# A nanobody against nucleoid-associated protein IPK74_07910

How does a nanobody grip a surface made largely of flexible side chains? The site on the bacterial nucleoid-associated protein IPK74_07910 comprises two helical stretches and an adjoining proline-rich loop. Its many methionines offer a greasy but pliable surface, interspersed with polar residues whose hydrogen bonds to water must be replaced if they are buried. All structures and changes in binding described here are computed, not measured.

Target sequence: MPDIDLAELMRQAQQMQETMTMLQRALEQVTVEGSSGAGMVKVKATGGQRIVGIEIDPAALQEDRDMVQDLIVAAVNNALDRAREVAQERMSSMMPPGMLPPGMIPGL

Starting nanobody: QVQLVESGGGLVRTGGSLRLSCAASGSGLGFLNFKWYRQAPGLQREWIATIFFPGSTKYASSVEGRFTGSRENEETVYLYLNNLEPEDTAVYYCEVRDFVTGEAYWGQGTQVTVSS

The two are predicted to dock like this:
Amino acid sequence: MPDIDLAELMRQAQQMQETMTMLQRALEQVTVEGSSGAGMVKVKATGGQRIVGIEIDPAALQEDRDMVQDLIVAAVNNALDRAREVAQERMSSMMPPGMLPPGMIPGL
Amino acid sequence: QVQLVESGGGLVRTGGSLRLSCAASGSGLGFLNFKWYRQAPGLQREWIATIFFPGSTKYASSVEGRFTGSRENEETVYLYLNNLEPEDTAVYYCEVRDFVTGEAYWGQGTQVTVSS
């Protein structure tokens, strides 16, 4: 049977932790777009679940305030959902089978 | 942008061995998983091995036990082909994906020919 020493296991765990930290930082550079109202509101989000831009078609601003607010909420949620999906795909592609954390990317 | 160059292919007799290499250059090279594929004439490209960062490996069942992958560093991996058979004749490719964009990059391939 192979001999596994504690120092080597700890070094491997440290390397994995460093890799995960670096990949999580790299997710901030991943961007996606969500939208609502057939593109009247578009929202950009990062793989780290941050909103970085909102574009509103002037036609959307002709609706009443409640409608515009609903369109914005829908676009934000769509963008954040897409960001989570892309982040999960990118993280899962980097990990050996069985190394993928349960629950994938937390709702950061 | 990542560029990949495979090398080490050649002509060997049945039972012989070769070492293939894949070298990456360009930006974004810190976390590359290298995948090895091969394509025999008239067949679809077949995945054969993955060398994960920092160095663990996984193999297709068709080559497990005969092929061994290893990582020299962040930019270079090897695939050791042992006990080669004529059925291993193919162009061998490596692939990496950019983590941020999801884009795949492929090398030009290196030819391996196994004669009886």

Numbering is sequential along each chain and follows no antibody scheme. The nanobody initially sets CDR1 against target M22, L23, S93 and M94, CDR2 against Q15, T19, M95 and P96, and CDR3 between the helices, around A26 and R90. Each variant is made from the best design so far and compared with it.

1. F99W enlarges a CDR3 residue that contacts target L23, A26, L27, R90, M91 and M94 and hydrogen-bonds to R90 through its backbone. The predicted verdict for binding is severe impairment. No reliable pose emerges, perhaps because the indole is too bulky for the space between the helices.

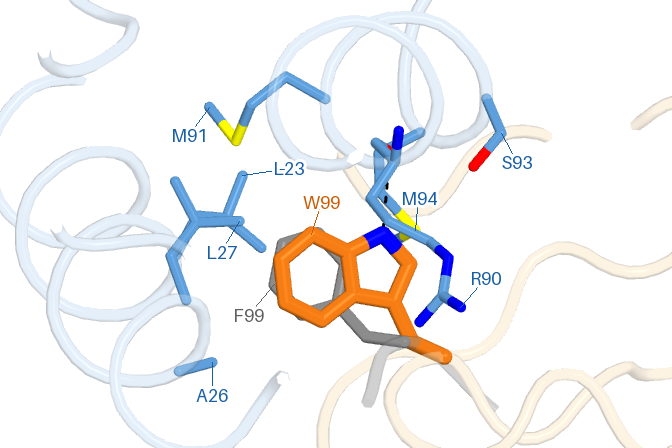
F99W beside target L23, A26, L27, R90, M91, S93 and M94, with the old side chain gray, the new one orange and target residues blue. Only one of the repeated predictions is pictured each time, with dashes for its possible hydrogen bonds; the text goes by what most predictions agree on, which may be fewer bonds.

2. T101D puts a carboxylate on a CDR3 residue whose backbone hydrogen-bonds to target R90. Predicted recognition of the target is about the same. The aspartate only grazes R90, forming no salt bridge, while the contact with target V30 passes from binder V100 to F99.

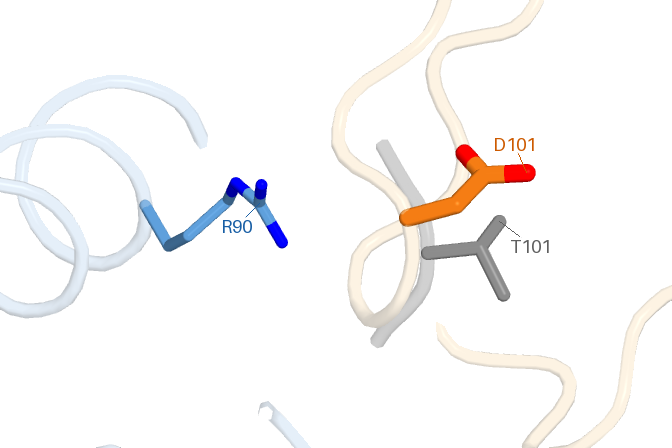
T101D with target R90.

3. G102A adds a methyl group to a CDR3 glycine that only brushes target R90. The computed effect on binding is neutral. Alanine is equally peripheral, and a new contact between binder F31 and target T19 brings no evident benefit.

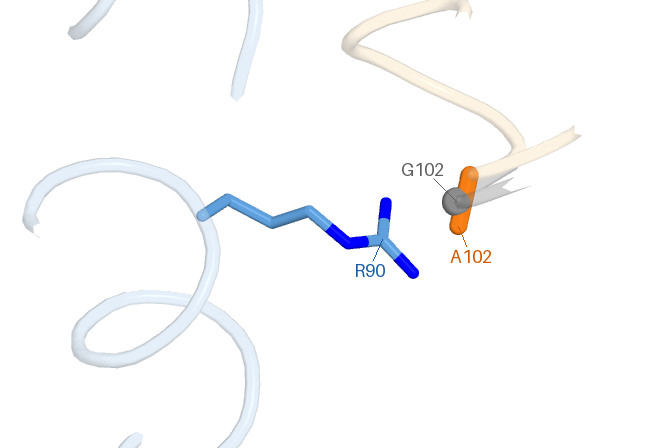
G102A with target R90.

4. F99V replaces the ring lying between the target's helices with a short, branched side chain. With this edit, predicted binding drops steeply. The model finds no convincing pose; valine probably cannot reach the surface that phenylalanine covers.

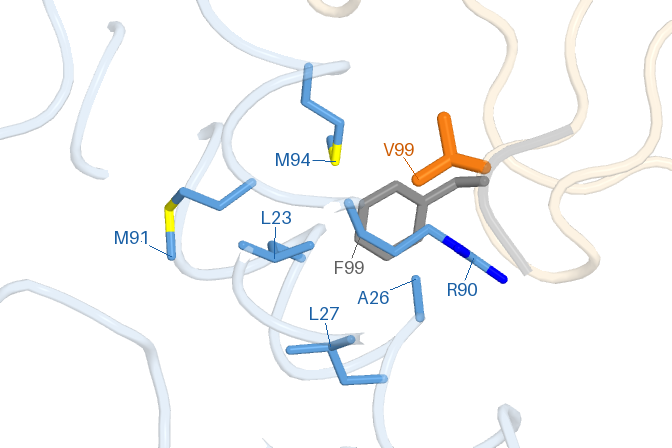
F99V among target L23, A26, L27, R90, M91 and M94.

5. F99S puts a small hydroxyl side chain in the same largely nonpolar surroundings. This form is predicted to perform far worse than the best design so far. Its placement is uncertain, but serine would be expected to give up most of the ring's hydrophobic contact.

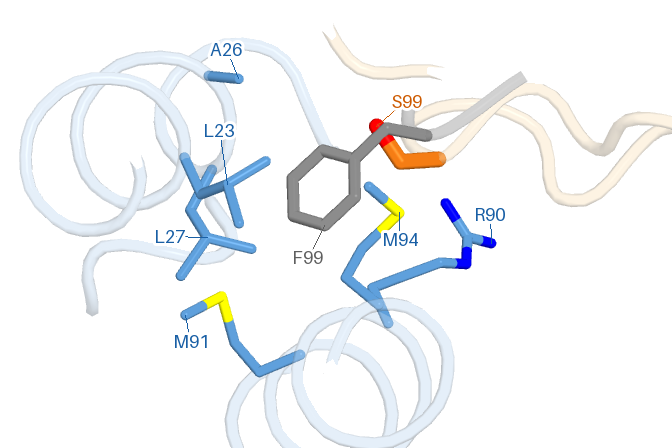
F99S laid onto the earlier design's pose, with target L23, A26, L27, R90, M91 and M94.

6. S56F/F99V/G102D combines valine in place of the interhelical ring with edits to two marginal residues: S56 in CDR2 grazes target P96, and G102 grazes R90. The modelled binding outcome is a loss, with no dependable pose. F99V is the natural suspect, given its result alone, but the other edits cannot be judged separately.

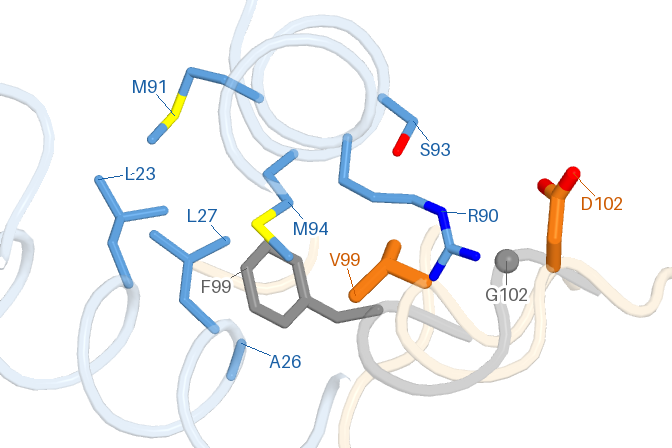
F99V and G102D with target L23, A26, L27, R90, M91, S93 and M94.

7. F53Y adds a hydroxyl to a CDR2 ring resting on target T19. The predicted verdict is essentially no change. Tyrosine keeps that contact, and its hydroxyl apparently finds no partner.

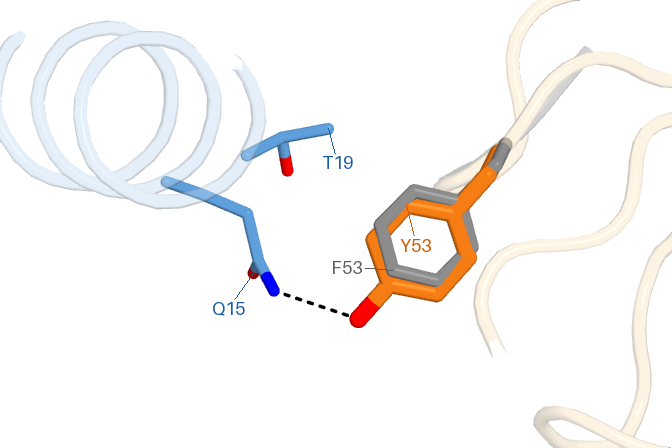
F53Y with target Q15 and T19.

8. P54E/F99G/V100T alters the CDR2 proline touching target Q15, the interhelical phenylalanine, and a CDR3 valine that contacts target Q29 and V30 and makes a backbone hydrogen bond to R90. Predicted recognition is much poorer, and the complex cannot be placed reliably. Removing the ring could be enough to explain this, though the two polar substitutions may contribute.

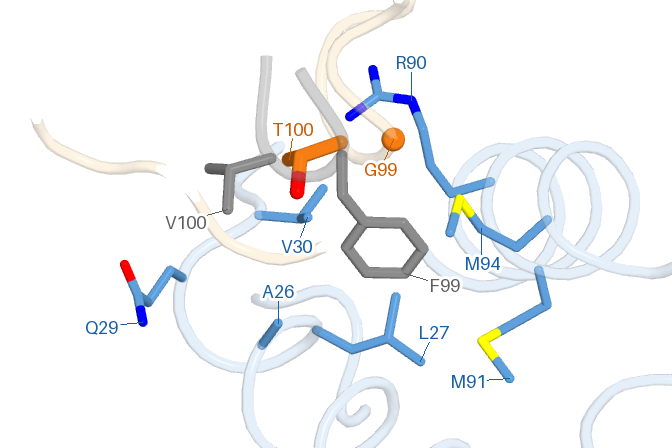
F99G and V100T laid onto the earlier design's pose, with target A26, L27, Q29, V30, R90, M91 and M94.

9. F53L exchanges the ring on target T19 for an aliphatic side chain. The computed effect on binding is neutral. Leucine lies against target M94 instead, and their backbones form a hydrogen bond. Meanwhile binder N33 loses its hydrogen bond to M94 and binder P54 leaves target Q15, so gains and losses plausibly cancel.

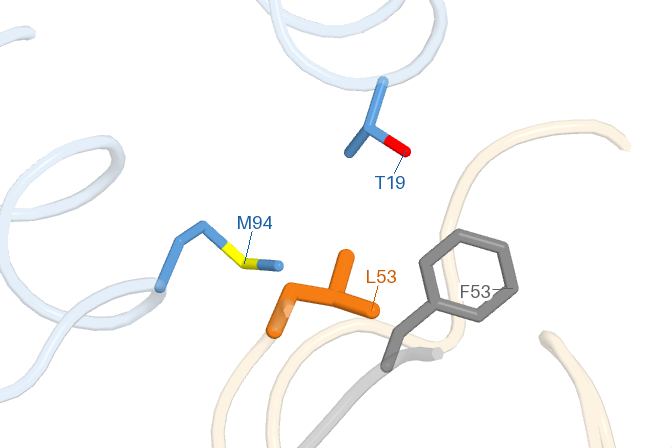
F53L with target T19 and M94.

10. F52D introduces a charge where a CDR2 ring lies against target M95 and P96. If you make this edit, predicted binding goes down. There is no trustworthy pose, but aspartate would be costly to desolvate against such nonpolar partners. The starting nanobody remains the best design so far.

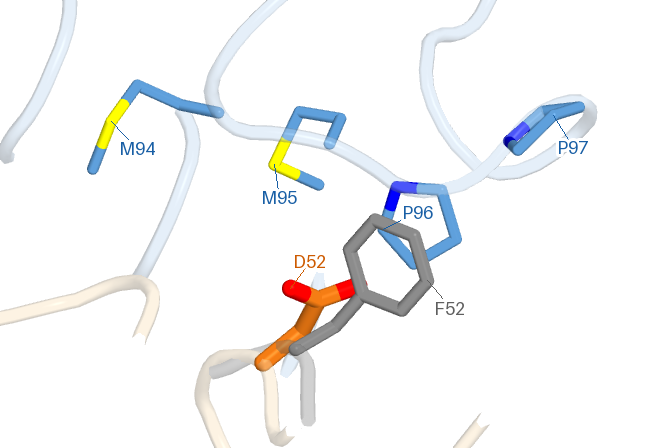
F52D with target M94, M95, P96 and P97.

11. S56F/K58M/F99L replaces two CDR2 residues that only skim target P96 and P97, respectively, along with the interhelical ring. This form is predicted to perform better than the best design so far, and all three edits are carried forward. The pose shifts: F56 meets target M16, M58 covers P96 and M99, and L99 touches M94 while keeping the backbone hydrogen bond to R90. Binder F31 moves off target L23 onto R25 and A26, binder K35 takes over from N33 in bonding to the target's S93 backbone, and binder F52 leaves P96. New hydrophobic contact from CDR2 may offset the smaller footprint at position 99, but no single edit can be credited.

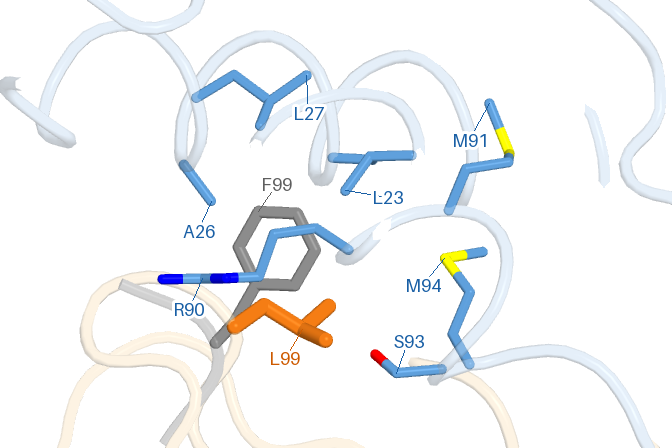
F99L with target L23, A26, L27, R90, M91, S93 and M94.

12. F53N puts a small amide in place of a ring that now contacts target M22, at a position whose backbone hydrogen-bonds to T19. The modelled binding outcome is a gain, and the edit is kept. Asparagine retains the hydrogen bond but gives up the packing, so the contacts do not explain the improvement. Together with the tyrosine and leucine variants, this suggests that the position does not need a ring.

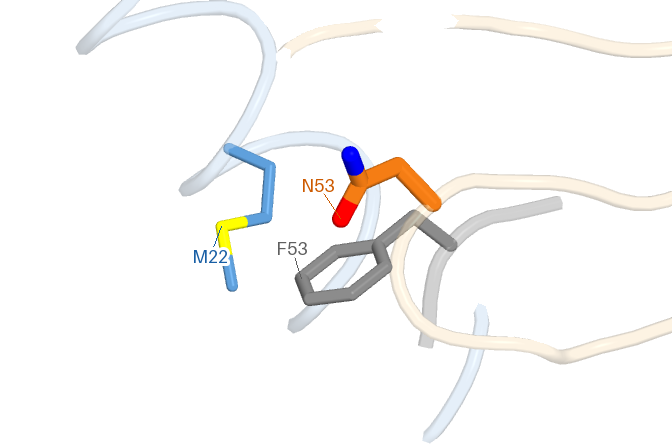
F53N with target M22.

13. F31Y adds a hydroxyl to the CDR1 ring lying along target M22, R25, A26 and Q29. The predicted verdict is improvement, and this edit is also carried forward. Tyrosine preserves the packing on the first three and hydrogen-bonds to Q29, although binder N53 loses its backbone bond to target T19. The likely advantage is a ring that covers the helix while satisfying a polar neighbor at its edge.

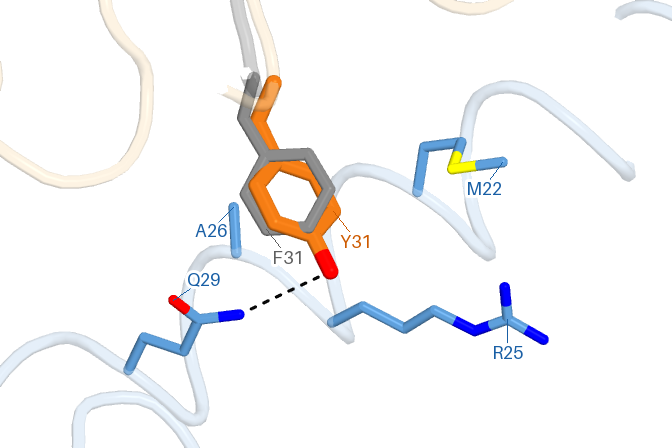
F31Y with target M22, R25, A26 and Q29.

14. P54M replaces the CDR2 proline, now resting on target E18, with a long, flexible side chain. Predicted recognition is much poorer, and no credible pose is found. Proline restricts the backbone, so the loop may depend on it for its shape.

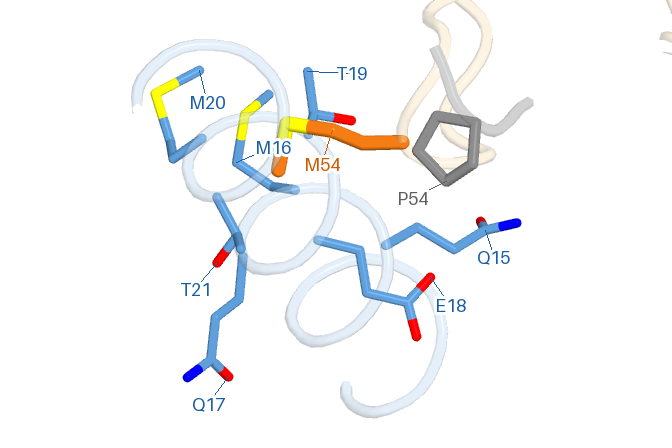
P54M laid onto the earlier design's pose, with target Q15, M16, Q17, E18, T19, M20 and T21.

15. P54I tries a β-branched side chain in place of that proline on target E18. The computed effect on binding is strongly detrimental. In a shifted pose, isoleucine contacts target Q15, M16, P96 and M99 and makes a backbone hydrogen bond to R11. Other contacts form too, but binder Y31 comes off target R25 and A26, and binder N33 no longer packs against M94. A reshaped CDR2 may be gaining contacts at the expense of CDR1.

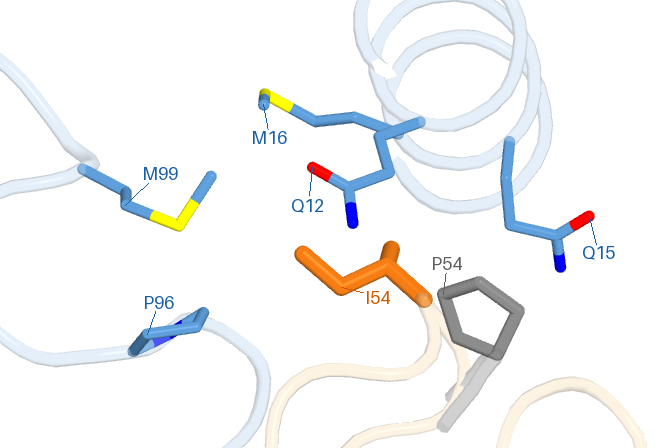
P54I with the old binder laid onto the new pose, beside target Q12, Q15, M16, P96 and M99.

16. N33I removes a CDR1 amide that both touches target M94 and hydrogen-bonds to its backbone. With this edit, predicted binding falls sharply. Isoleucine keeps the packing but cannot make that bond, and binder Y31 trades target R25 for L23. New contacts from binder P54 to target M22 and binder R97 to the target's S93 backbone do not compensate. A nonpolar group probably leaves the M94 backbone poorly satisfied.

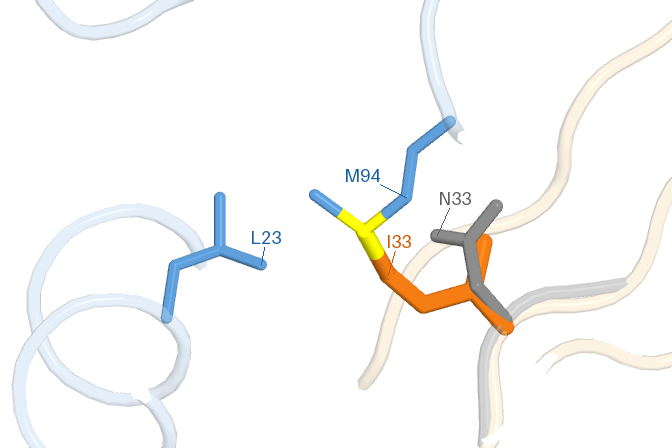
N33I with target L23 and M94.

17. P54F/L99A/G102S changes the proline on target E18, the leucine that touches M94 and bonds to R90 through its backbone, and the glycine near R90. This form is predicted to perform far worse than the best design so far, with no reliable pose. Losing the proline and shortening position 99 both echo earlier losses, but their shares cannot be separated.

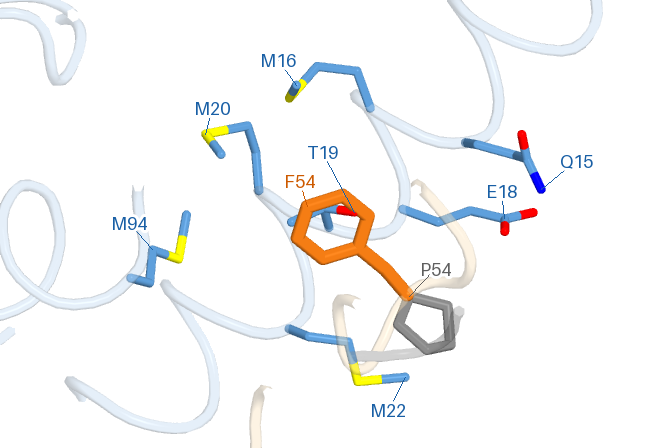
P54F laid onto the earlier design's pose, with target Q15, M16, E18, T19, M20, M22 and M94.

The best design overall is variant 13, carrying F31Y/F53N/S56F/K58M/F99L. Its interface is modelled with confidence, and its predicted binding is far better than that of the starting nanobody.

Final nanobody: QVQLVESGGGLVRTGGSLRLSCAASGSGLGYLNFKWYRQAPGLQREWIATIFNPGFTMYASSVEGRFTGSRENEETVYLYLNNLEPEDTAVYYCEVRDLVTGEAYWGQGTQVTVSS

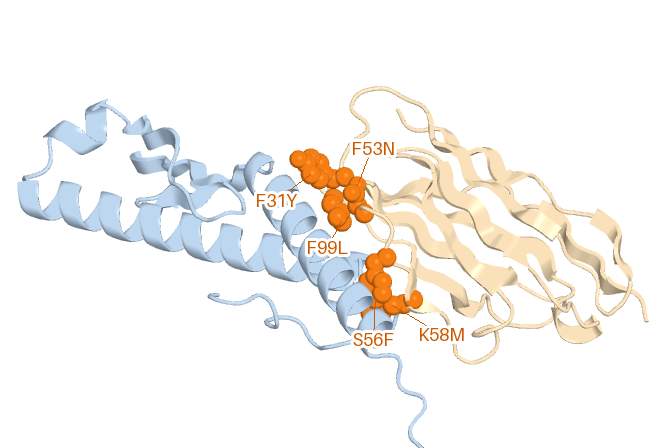
The final complex, with the target pale blue, the binder pale orange and side chains that differ from the start as orange spheres.

For this target, the predictions favor broad hydrophobic coverage held in register by hydrogen bonds. In the final model, binder F52 covers target T19, M94 and M95, F56 lies on Q12, Q15 and M16, and M58 and framework W47 meet the proline-rich loop. Binder N33 and K35 bond to the target backbone from S93 to M95, while the backbone of binder residues 99 to 101 holds target R90.

The favored side chains are tyrosine at binder position 31, to pair with target Q29, asparagine at 33, proline at 54, and a sizeable hydrophobe at 99, either phenylalanine or leucine in company with F56 and M58. Position 53 is more permissive, with asparagine preferred to phenylalanine in the final pose, and the single edits at 101 and 102 make little difference. The predictions argue against tryptophan or small residues at 99, aspartate at 52, isoleucine at 33, and replacing the proline at 54, even when the replacement touches more of the target.